A phenylalanine on one of the target's helices sits close to a cluster of arginine and lysine side chains, offering a binder an oily surface and positive charge side by side. The target is a Tim44-like domain-containing protein from Sordariomycetes fungi, and the binder is a 67-residue miniprotein with two helices.

Target sequence: MSRISPLFRQRLILAAKVTAGVSITGAASFHLVTRKCYFEPFGPENGRSLYEHPLLKQINPWNKPGSADSCVREVPFDKLDKVLLEDAKNGGTKLVERFIAGMWGGFGYGIQRRIMTFFKNEANKNDLWKKKDLLASTYEPGTYFTNHFIVLSKTTTCITMRGCFDPHQSSPSPMEVDNLVEVRAELDEVRQVAVLKLQVITFDGRKEASEKEDPFGGVGGWLHRRYSTLLVESGARNCLK

Starting binder: DESKIEKVLIAAFKFYFAFFELLKAVKKYLKNEKNGKATDEDEEEIEKALDKFMKAYEELVEAVKEL

Predicted structure:
């Protein structure tokens, strides 16, 4: 009969206590960092640009229900980079470009960006992979990054993407975990704030998809929404003075 | 700054990865002990995972201090 020594047992108990303390402290810190982000109601009635997107019929042909969220961060004009504010007032693209660049090239995407490098290959070698390239990109239609996203369209205030693994398809086809994503940066002149949004619909595009619906409405959905707040905060900070 | 936040997030990820590897080693030992098949190699695996966990914790603390 093998017995763990008292000292060894104490080390295991310490590991459990340390992990609990880190988890509590980390959750509080995460909440503080992301406290300015909030979610607004989002669905077919107010997300028409995504729900009526032409690609959706190709990649969700069975119109399977999914999840949807819209994560919002507002930045007062007096805290916004003056160059970005003036450009946006004049119908330019610099604000939305800076917001999306901070989202994917900032601290929020750092872990996922590094994980995706394990899937780098000849077909996706020209994706935007490095922090520097993600920060410098203007995210023009046809831009691929980290073997996870393809930019579909861009206006002065909105950049639309498909998110899936792997977006390098000769013809867009249904996938079990698929996303249409819009990044928005719009000015509210009355309230004097920039309204920065990450809007996502997530769905299973295959008819004989998993035996169980993957509920982004459960723990997975809660985690996805927490991740969205981190991404949006990362993007918003790239737009500040 | 933002790069220091990223370093803390990465260190936290590595910390939890090390913790789950520790849990996996402990679970394996307990399963084998229940069946009378626990080995010295199973105990050594826990010890190695515990050492890696403590190192990952120290690195997380250091990253937080630079914040």
């Amino acid at each position: 009969m093998s017995r763990i020594s008292p000292l060894f047992r104490q080390r295991l108990i310490l590991a459990a206590k340390v992990t609990a303390g880190v988890s509590i402290t980390g959750a509080a810190s995460f909440h503080l960092v992301t406290r300015k982000c909030y979610f607004e109601p989002f669905g077919p009635e107010n997300g028409r640009s995504l729900y009526e997107h032409p690609l959706l019929k190709q990649i969700n042909p069975w119109n399977k229900p999914g999840s949807a969220d819209s994560c919002v961060r507002e930045v007062p004009f007096d805290k916004l980079d003056k160059v970005l504010l003036e450009d946006a007032k004049n119908g330019g693209t610099k604000l939305v470009e800076r917001f999306i660049a901070g989202m994917w090239g900032g601290f929020g995407y750092g872990i996922q960006r590094r994980i995706m490098t394990f899937f780098k290959n000849e077909a996706n070698k020209n994706d935007l992979w490095k922090k520097k390239d993600l920060l410098a990109s203007t995210y023009e239609p046809g831009t691929y990054f980290t073997n996870h996203f393809i930019v579909l369209s861009k206006t002065t205030t909105c950049i639309t993407m498909r998110g899936c693994f792997d977006p390098h398809q000769s013809s867009p086809s249904p996938m079990e975990v698929d996303n249409l994503v819009e990044v928005r940066a719009e000015l509210d002149e009355v309230r004097q704030v920039a309204v920065l949004k990450l809007q996502v619909i997530t769905f299973d595009g295959r008819k004989e998809a998993s035996e169980k619906e993957d509920p982004f409405g459960g723990v997975g959905g809660w985690l996805h929404r927490r991740y969205s707040t981190l991404l949006v905060e990362s993007g918003a900070r790239n737009c500040l003075k | 700054d933002e790069s220091k936040i990223e370093k803390v997030l990465i260190a936290a990820f590595k910390f939890y990865f090390a913790f789950f590897e520790l849990l996996k080693a402990v679970k394996k030992y307990l399963k084998n002990e229940k069946n009378g098949k626990a080995t010295d190699e199973d105990e050594e695996e826990i010890e190695k995972a515990l050492d890696k966990f403590m190192k990952a914790y120290e690195e997380l603390v250091e990253a937080v201090k630079e914040l």

That phenylalanine is the target's Phe107, and the cluster is Arg113, Arg114 and Lys131. The binder's first helix begins against this patch, then joins the second in covering a mostly hydrophobic target helix running from about Phe8 to Ser23.

All structures and outcomes here are computed, with each effect coming from a comparison of predicted interfaces and none from measurement. Each variant is built on the best design so far, called the reference, and judged against it. Mutations are always in the binder, and the residues they touch are the target's.

The first variant combines Glu6Tyr, Phe15Leu, Glu33Arg and Phe53Tyr. Glu6 lies against Phe107 and forms salt bridges with the positive cluster, Phe15 covers Val18, Thr19 and Val22, Glu33 grazes Ser2, and Phe53 rests on Ala15. The variant scores far below the reference, and the model cannot place it reliably. Losing the charge at position 6 is a plausible cause, though the mutations cannot be separated.

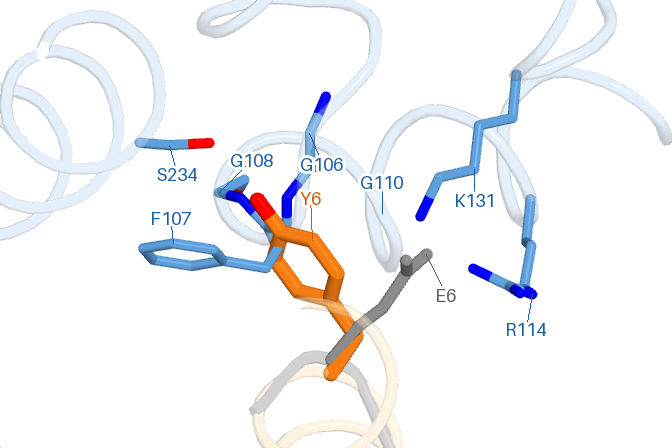
Glu6Tyr near the target's Phe107, Arg114 and Lys131, with the variant laid onto the earlier design's pose, the old side chain gray, the new one orange and target residues blue. Only one of the repeated predictions is pictured each time, with dashes for its possible hydrogen bonds; the text follows the consensus of the predictions, so the two can differ.

Next come Phe15Ala, Tyr29Thr, Ile46Phe and Leu50Trp. Besides Phe15's hydrophobic patch, these involve Tyr29's contact with Ile4, Ile46's with Phe8, and Leu50's with Phe8, Arg11 and Leu12. Predicted affinity falls steeply, and no dependable pose emerges. Shrinking side chains on the first helix while enlarging those on the second may leave both gaps and crowding.

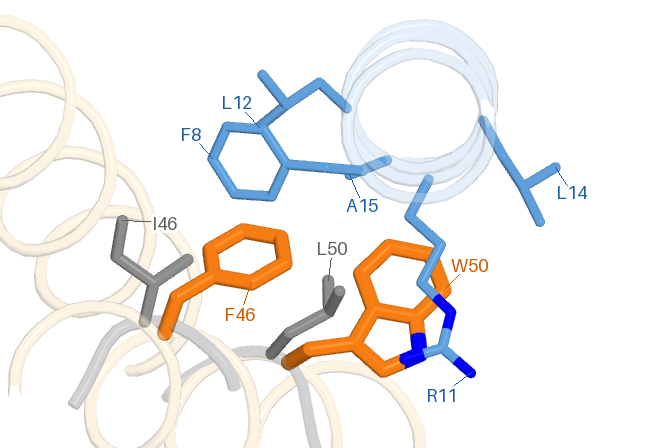
Leu50Trp and Ile46Phe beside the target's Phe8, Arg11 and Leu12.

Leu50Ile reshapes that same leucine, and its companion Leu60Lys replaces a residue lying against Val22. By the model, this variant is much less likely to bind, and its placement is uncertain. Isoleucine branches closer to the backbone and lysine brings charge to an oily contact, so either could be responsible.

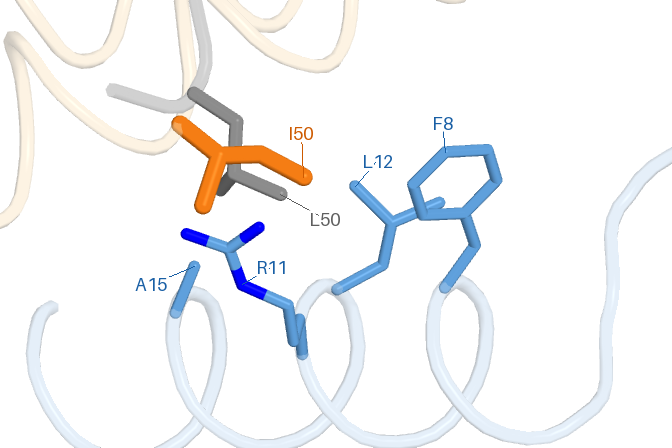
Leu50Ile with the target's Phe8, Arg11, Leu12 and Ala15.

Another variant carries Ile10Tyr, Phe13Val, Glu33Asn and Glu47Asp. Ile10 leans on Arg114, Phe13 on Ile111 and Ile115, and Glu47 on Phe8, while Glu33 only brushes Ser2. The set is predicted to impair binding severely, again without a trustworthy pose. One possibility is that valine is too short to cover the target's isoleucines.

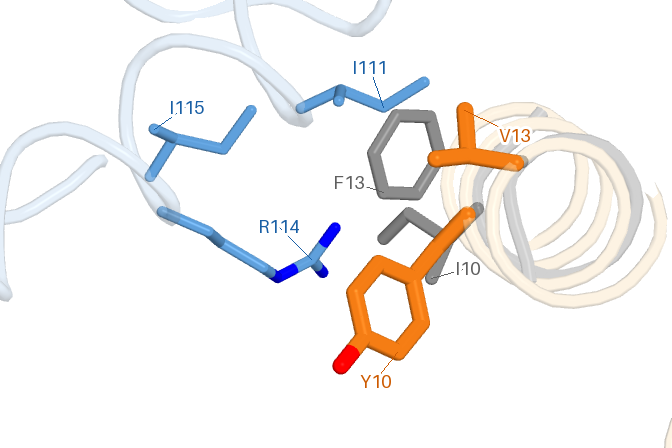
Ile10Tyr and Phe13Val near the target's Ile111, Arg114 and Ile115.

Leu30Phe enlarges a first-helix residue that has no consistent contact with the target. It scores about level with the reference. The new ring reaches Ile4, but touching this peripheral loop apparently adds little, and the starting design remains the reference.

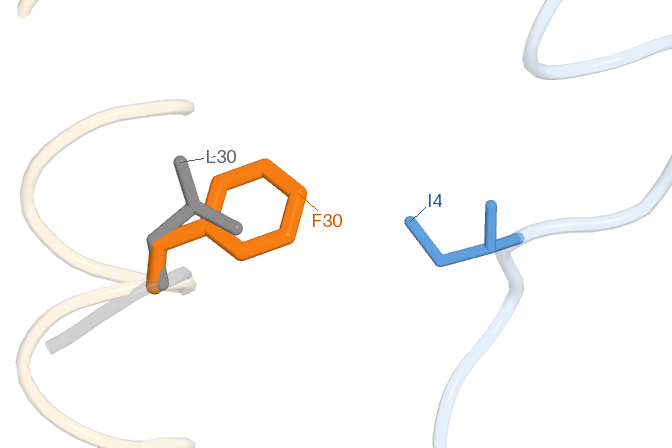
Leu30Phe and the target's Ile4.

Glu2Ser shortens a residue that lies against Phe107 at the start of the first helix. Predicted affinity rises, and this variant becomes the reference. Ser2 only skims the target's Gly106 and Phe107, while the binder's Tyr16 gains packing against Ser23. The contacts offer no clear explanation, though a small, neutral residue may sit more comfortably beside the ring.

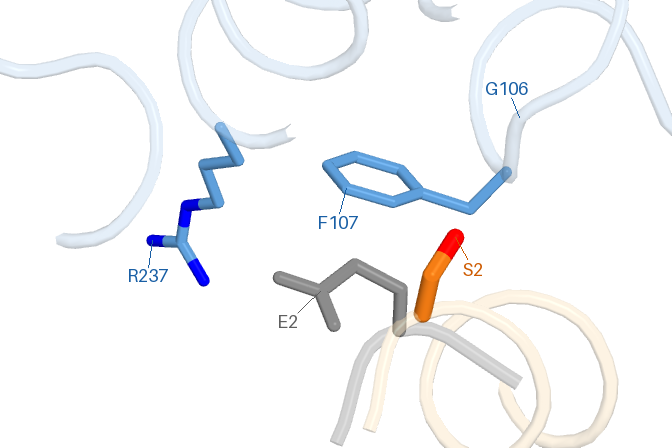
Glu2Ser near the target's Gly106, Phe107 and Arg237.

With Ser2 in place, Leu22Phe enlarges a side chain that just reaches Leu12 and Ala15. The variant is predicted to bind much worse. Phe22 does settle against both, and the binder's Tyr16, Phe19 and Glu33 gain contacts. However, its Leu50 loses Phe8 and Leu12, and its Asp51 loses a salt bridge to Arg11. The ring seems to wedge the second helix away from the target.

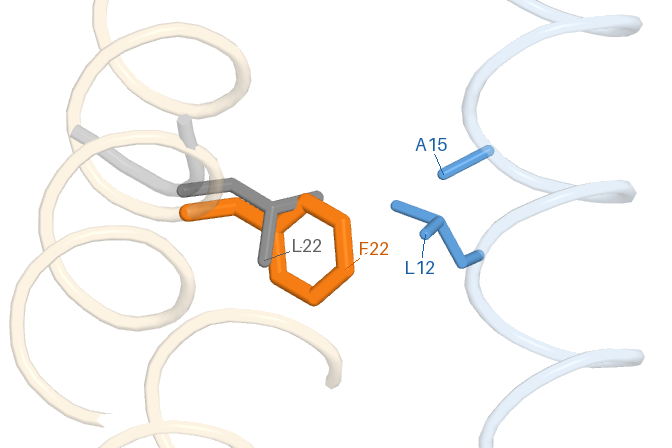
Leu22Phe facing the target's Leu12 and Ala15.

Glu6Gln changes the residue that touches Phe107 and Gly110 and pairs with Arg113, Arg114 and Lys131. It scores far below the reference, and the model finds no convincing pose. Glutamine is nearly the same shape as glutamate but neutral, which points to the negative charge as the important feature. That reading also fits the earlier variant containing Tyr6.

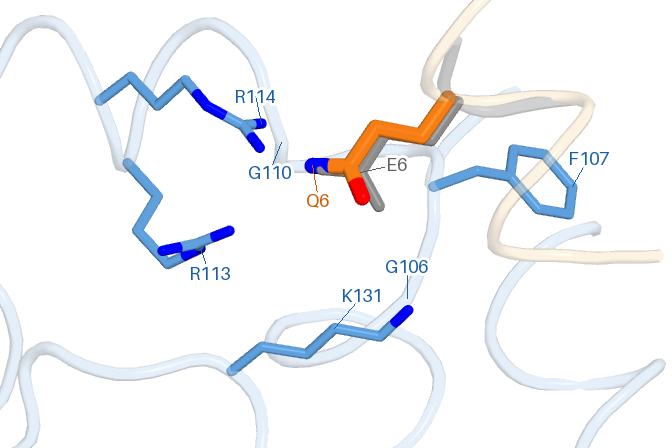
Glu6Gln amid the target's Phe107, Arg113, Arg114 and Lys131.

Ile10Ser is then paired with Leu50Ile, altering the contact with Arg114 and the one spanning Phe8, Arg11 and Leu12. Predicted affinity falls sharply. Ser10 hydrogen-bonds to Arg114 in place of packing against it, and Ile50 keeps Arg11 and Leu12 but loses Phe8. The binder's Phe53 picks up Val18. Lost hydrophobic contact at either mutated position could outweigh these gains.

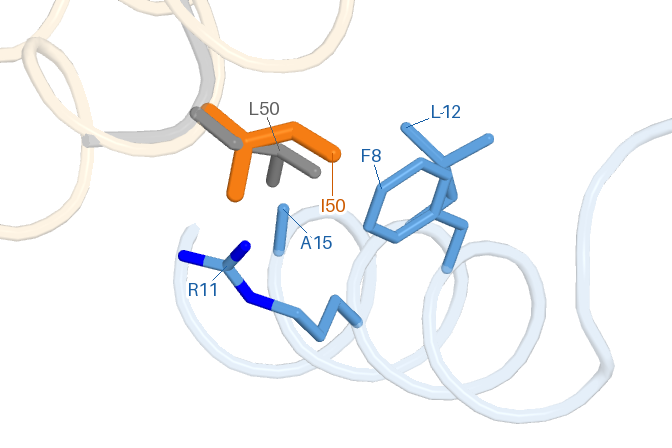
Leu50Ile alongside the target's Phe8, Arg11, Leu12 and Ala15.

Leu9Trp, Phe13Leu, Val26Ile and Leu50Val all swap one hydrophobic residue for another. Leu9 touches Phe107, Phe13 touches Ile111, Val26 touches Leu12, and Leu50 spans its usual partners. The model makes this variant far less likely to bind and gives it no reliable pose. No single swap can be blamed, but shape appears to matter as well as oiliness.

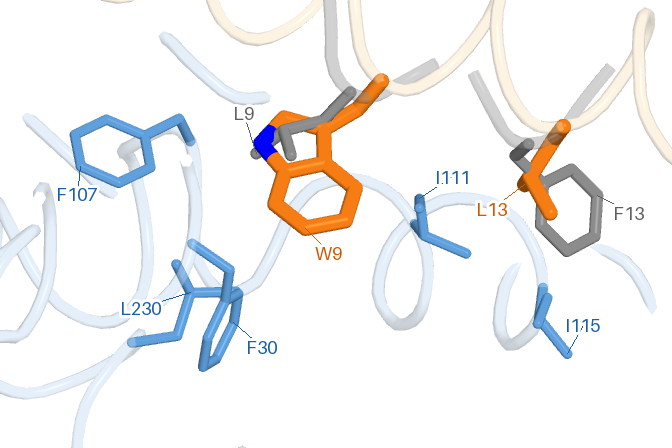
Leu9Trp and Phe13Leu near the target's Phe107, Ile111, Ile115 and Leu230.

On the second helix, Glu47Arg reverses a charge beside Phe8, and Phe53Ile removes the ring over Ala15. Predicted affinity hardly moves, so neither is kept. Arg47 still lies on Phe8, Ile53 only grazes Ala15 and Thr19, and the binder's Tyr16 loses its packing on Ser23. Both positions seem tolerant, unless the effects cancel.

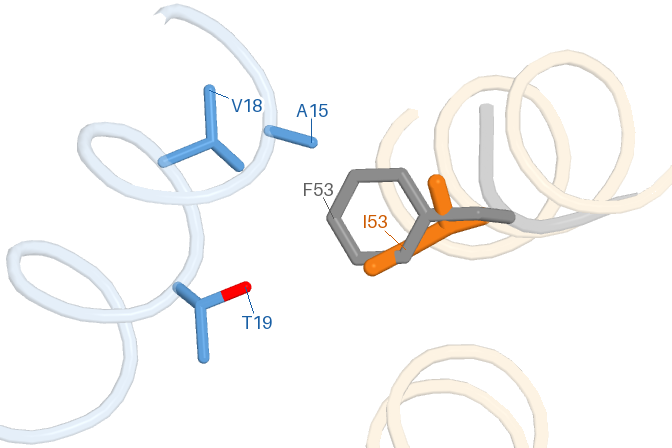
Phe53Ile with the target's Ala15, Val18 and Thr19.

Ile10Val trims the residue against Arg114, while Phe53Tyr adds a hydroxyl to the ring over Ala15. Together they are predicted to improve binding, and both enter the reference. Val10 still packs on Arg114. Tyr53 stays on Ala15 and adds hydrogen bonds to its backbone and to Thr19. Elsewhere, the binder's Tyr16 gains Thr19 and its Phe19 gains Ala16, while its Phe15 loses Val18 and its Leu60 loses Val22. The hydrogen bonds are an appealing explanation, but neither mutation is tested alone, and Tyr53 did not rescue the first variant.

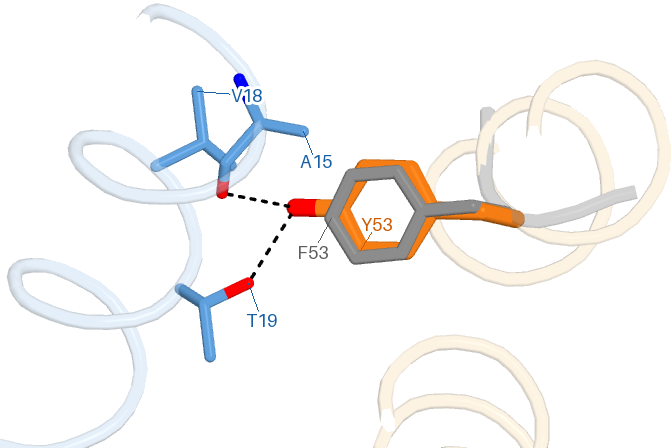
Phe53Tyr beside the target's Ala15, Val18 and Thr19.

Ile5Met puts a longer, more flexible chain at a position resting on Phe107. The variant scores about the same as the reference and is set aside. Met5 keeps the contact, suggesting that either hydrophobic residue serves, although the binder's Asp51 loses its salt bridge to Arg11.

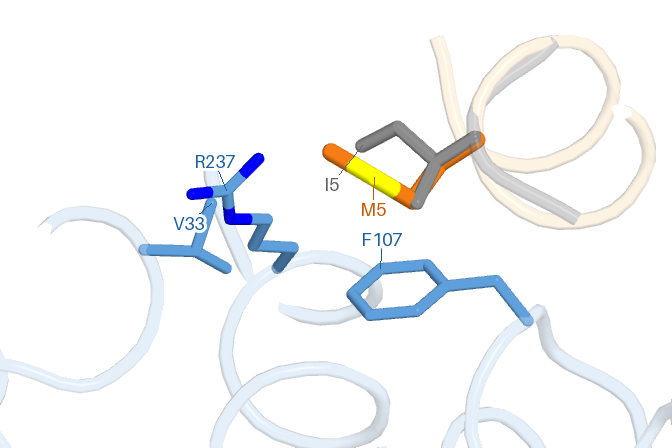
Ile5Met near the target's Val33, Phe107 and Arg237.

Phe17Val, Leu30Phe, Glu43Leu and Met54Phe all change residues with no lasting hold on the target. This variant scores above the reference and replaces it. Phe54 now lies against Leu14 and Ala15, Leu43 brushes Arg3, Ile4 and Phe8, and Val17 and Phe30 make no regular contact. The binder's Phe15 and Leu60 recover Val18 and Val22, and its Tyr53 adds a hydrogen bond to the backbone of Thr19. Its Tyr16 gives up packing on Thr19 and Ser23, and its Phe19 on Ala16. Wider hydrophobic coverage by the second helix may explain the gain, but the credit belongs to the set.

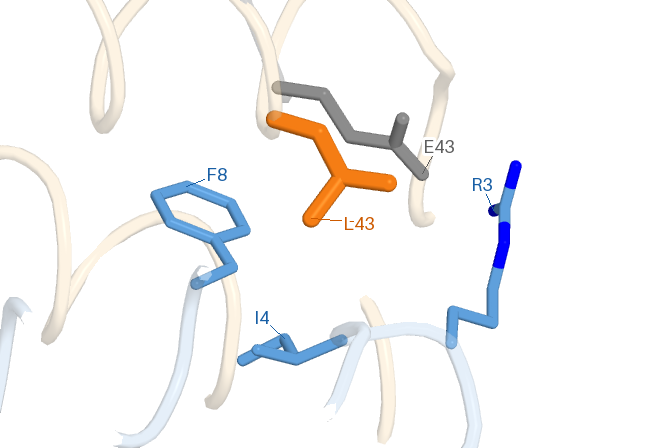
Glu43Leu near the target's Arg3, Ile4 and Phe8.

Ile5Met is tried on this new reference, where Ile5 still rests on Phe107. Predicted binding is essentially unchanged. Methionine again makes the same contact, and the isoleucine stays.

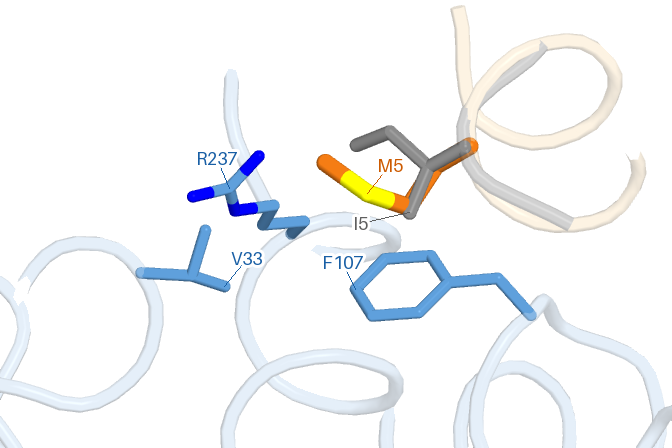
Ile5Met with the target's Val33, Phe107 and Arg237.

The best design therefore carries Glu2Ser, Ile10Val, Phe17Val, Leu30Phe, Glu43Leu, Phe53Tyr and Met54Phe. It scores far above the starting binder and has a confidently predicted interface, in which its Ser2 hydrogen-bonds to the backbone of the target's Phe107.

Final binder: DSSKIEKVLVAAFKFYVAFFELLKAVKKYFKNEKNGKATDEDLEEIEKALDKYFKAYEELVEAVKEL

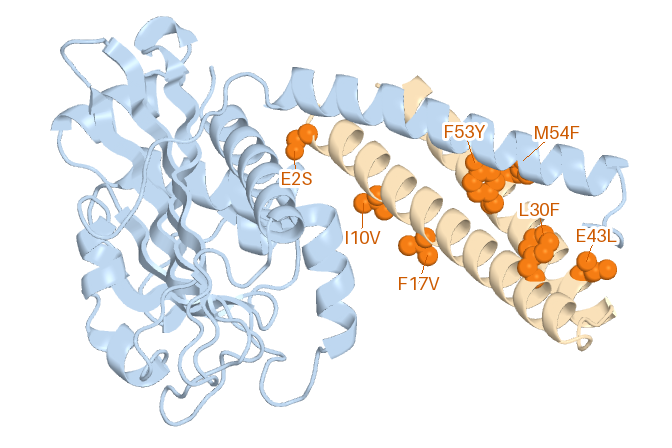
The final complex, with the target pale blue, the binder pale orange and side chains that differ from the start shown as orange spheres.

Around the target's Phe107, the predictions favor a glutamate at binder position 6 to meet Arg113, Arg114 and Lys131, serine over glutamate at 2, and isoleucine or methionine at 5. The best design also has Leu9 on Phe107, a compact hydrophobic residue at 10 against Arg114, and Phe13 on Ile111.

Along the target's hydrophobic helix, they favor broad coverage with a few polar anchors. The binder's Ile46 and Leu50 cover Phe8, its Phe54 covers Leu14 and Ala15, and its Phe15, Tyr57 and Leu60 gather around Val22. Its Tyr53 and Tyr16 hydrogen-bond to Thr19 and Ser23 respectively, and its Asp51 pairs with Arg11.

The clearest things to avoid are neutralizing position 6 and putting a bulky ring at 22. Every variant that replaces the binder's Phe13, Phe15 or Leu50 also scores far lower, always alongside other mutations, so the predictions favor leaving those residues as they are.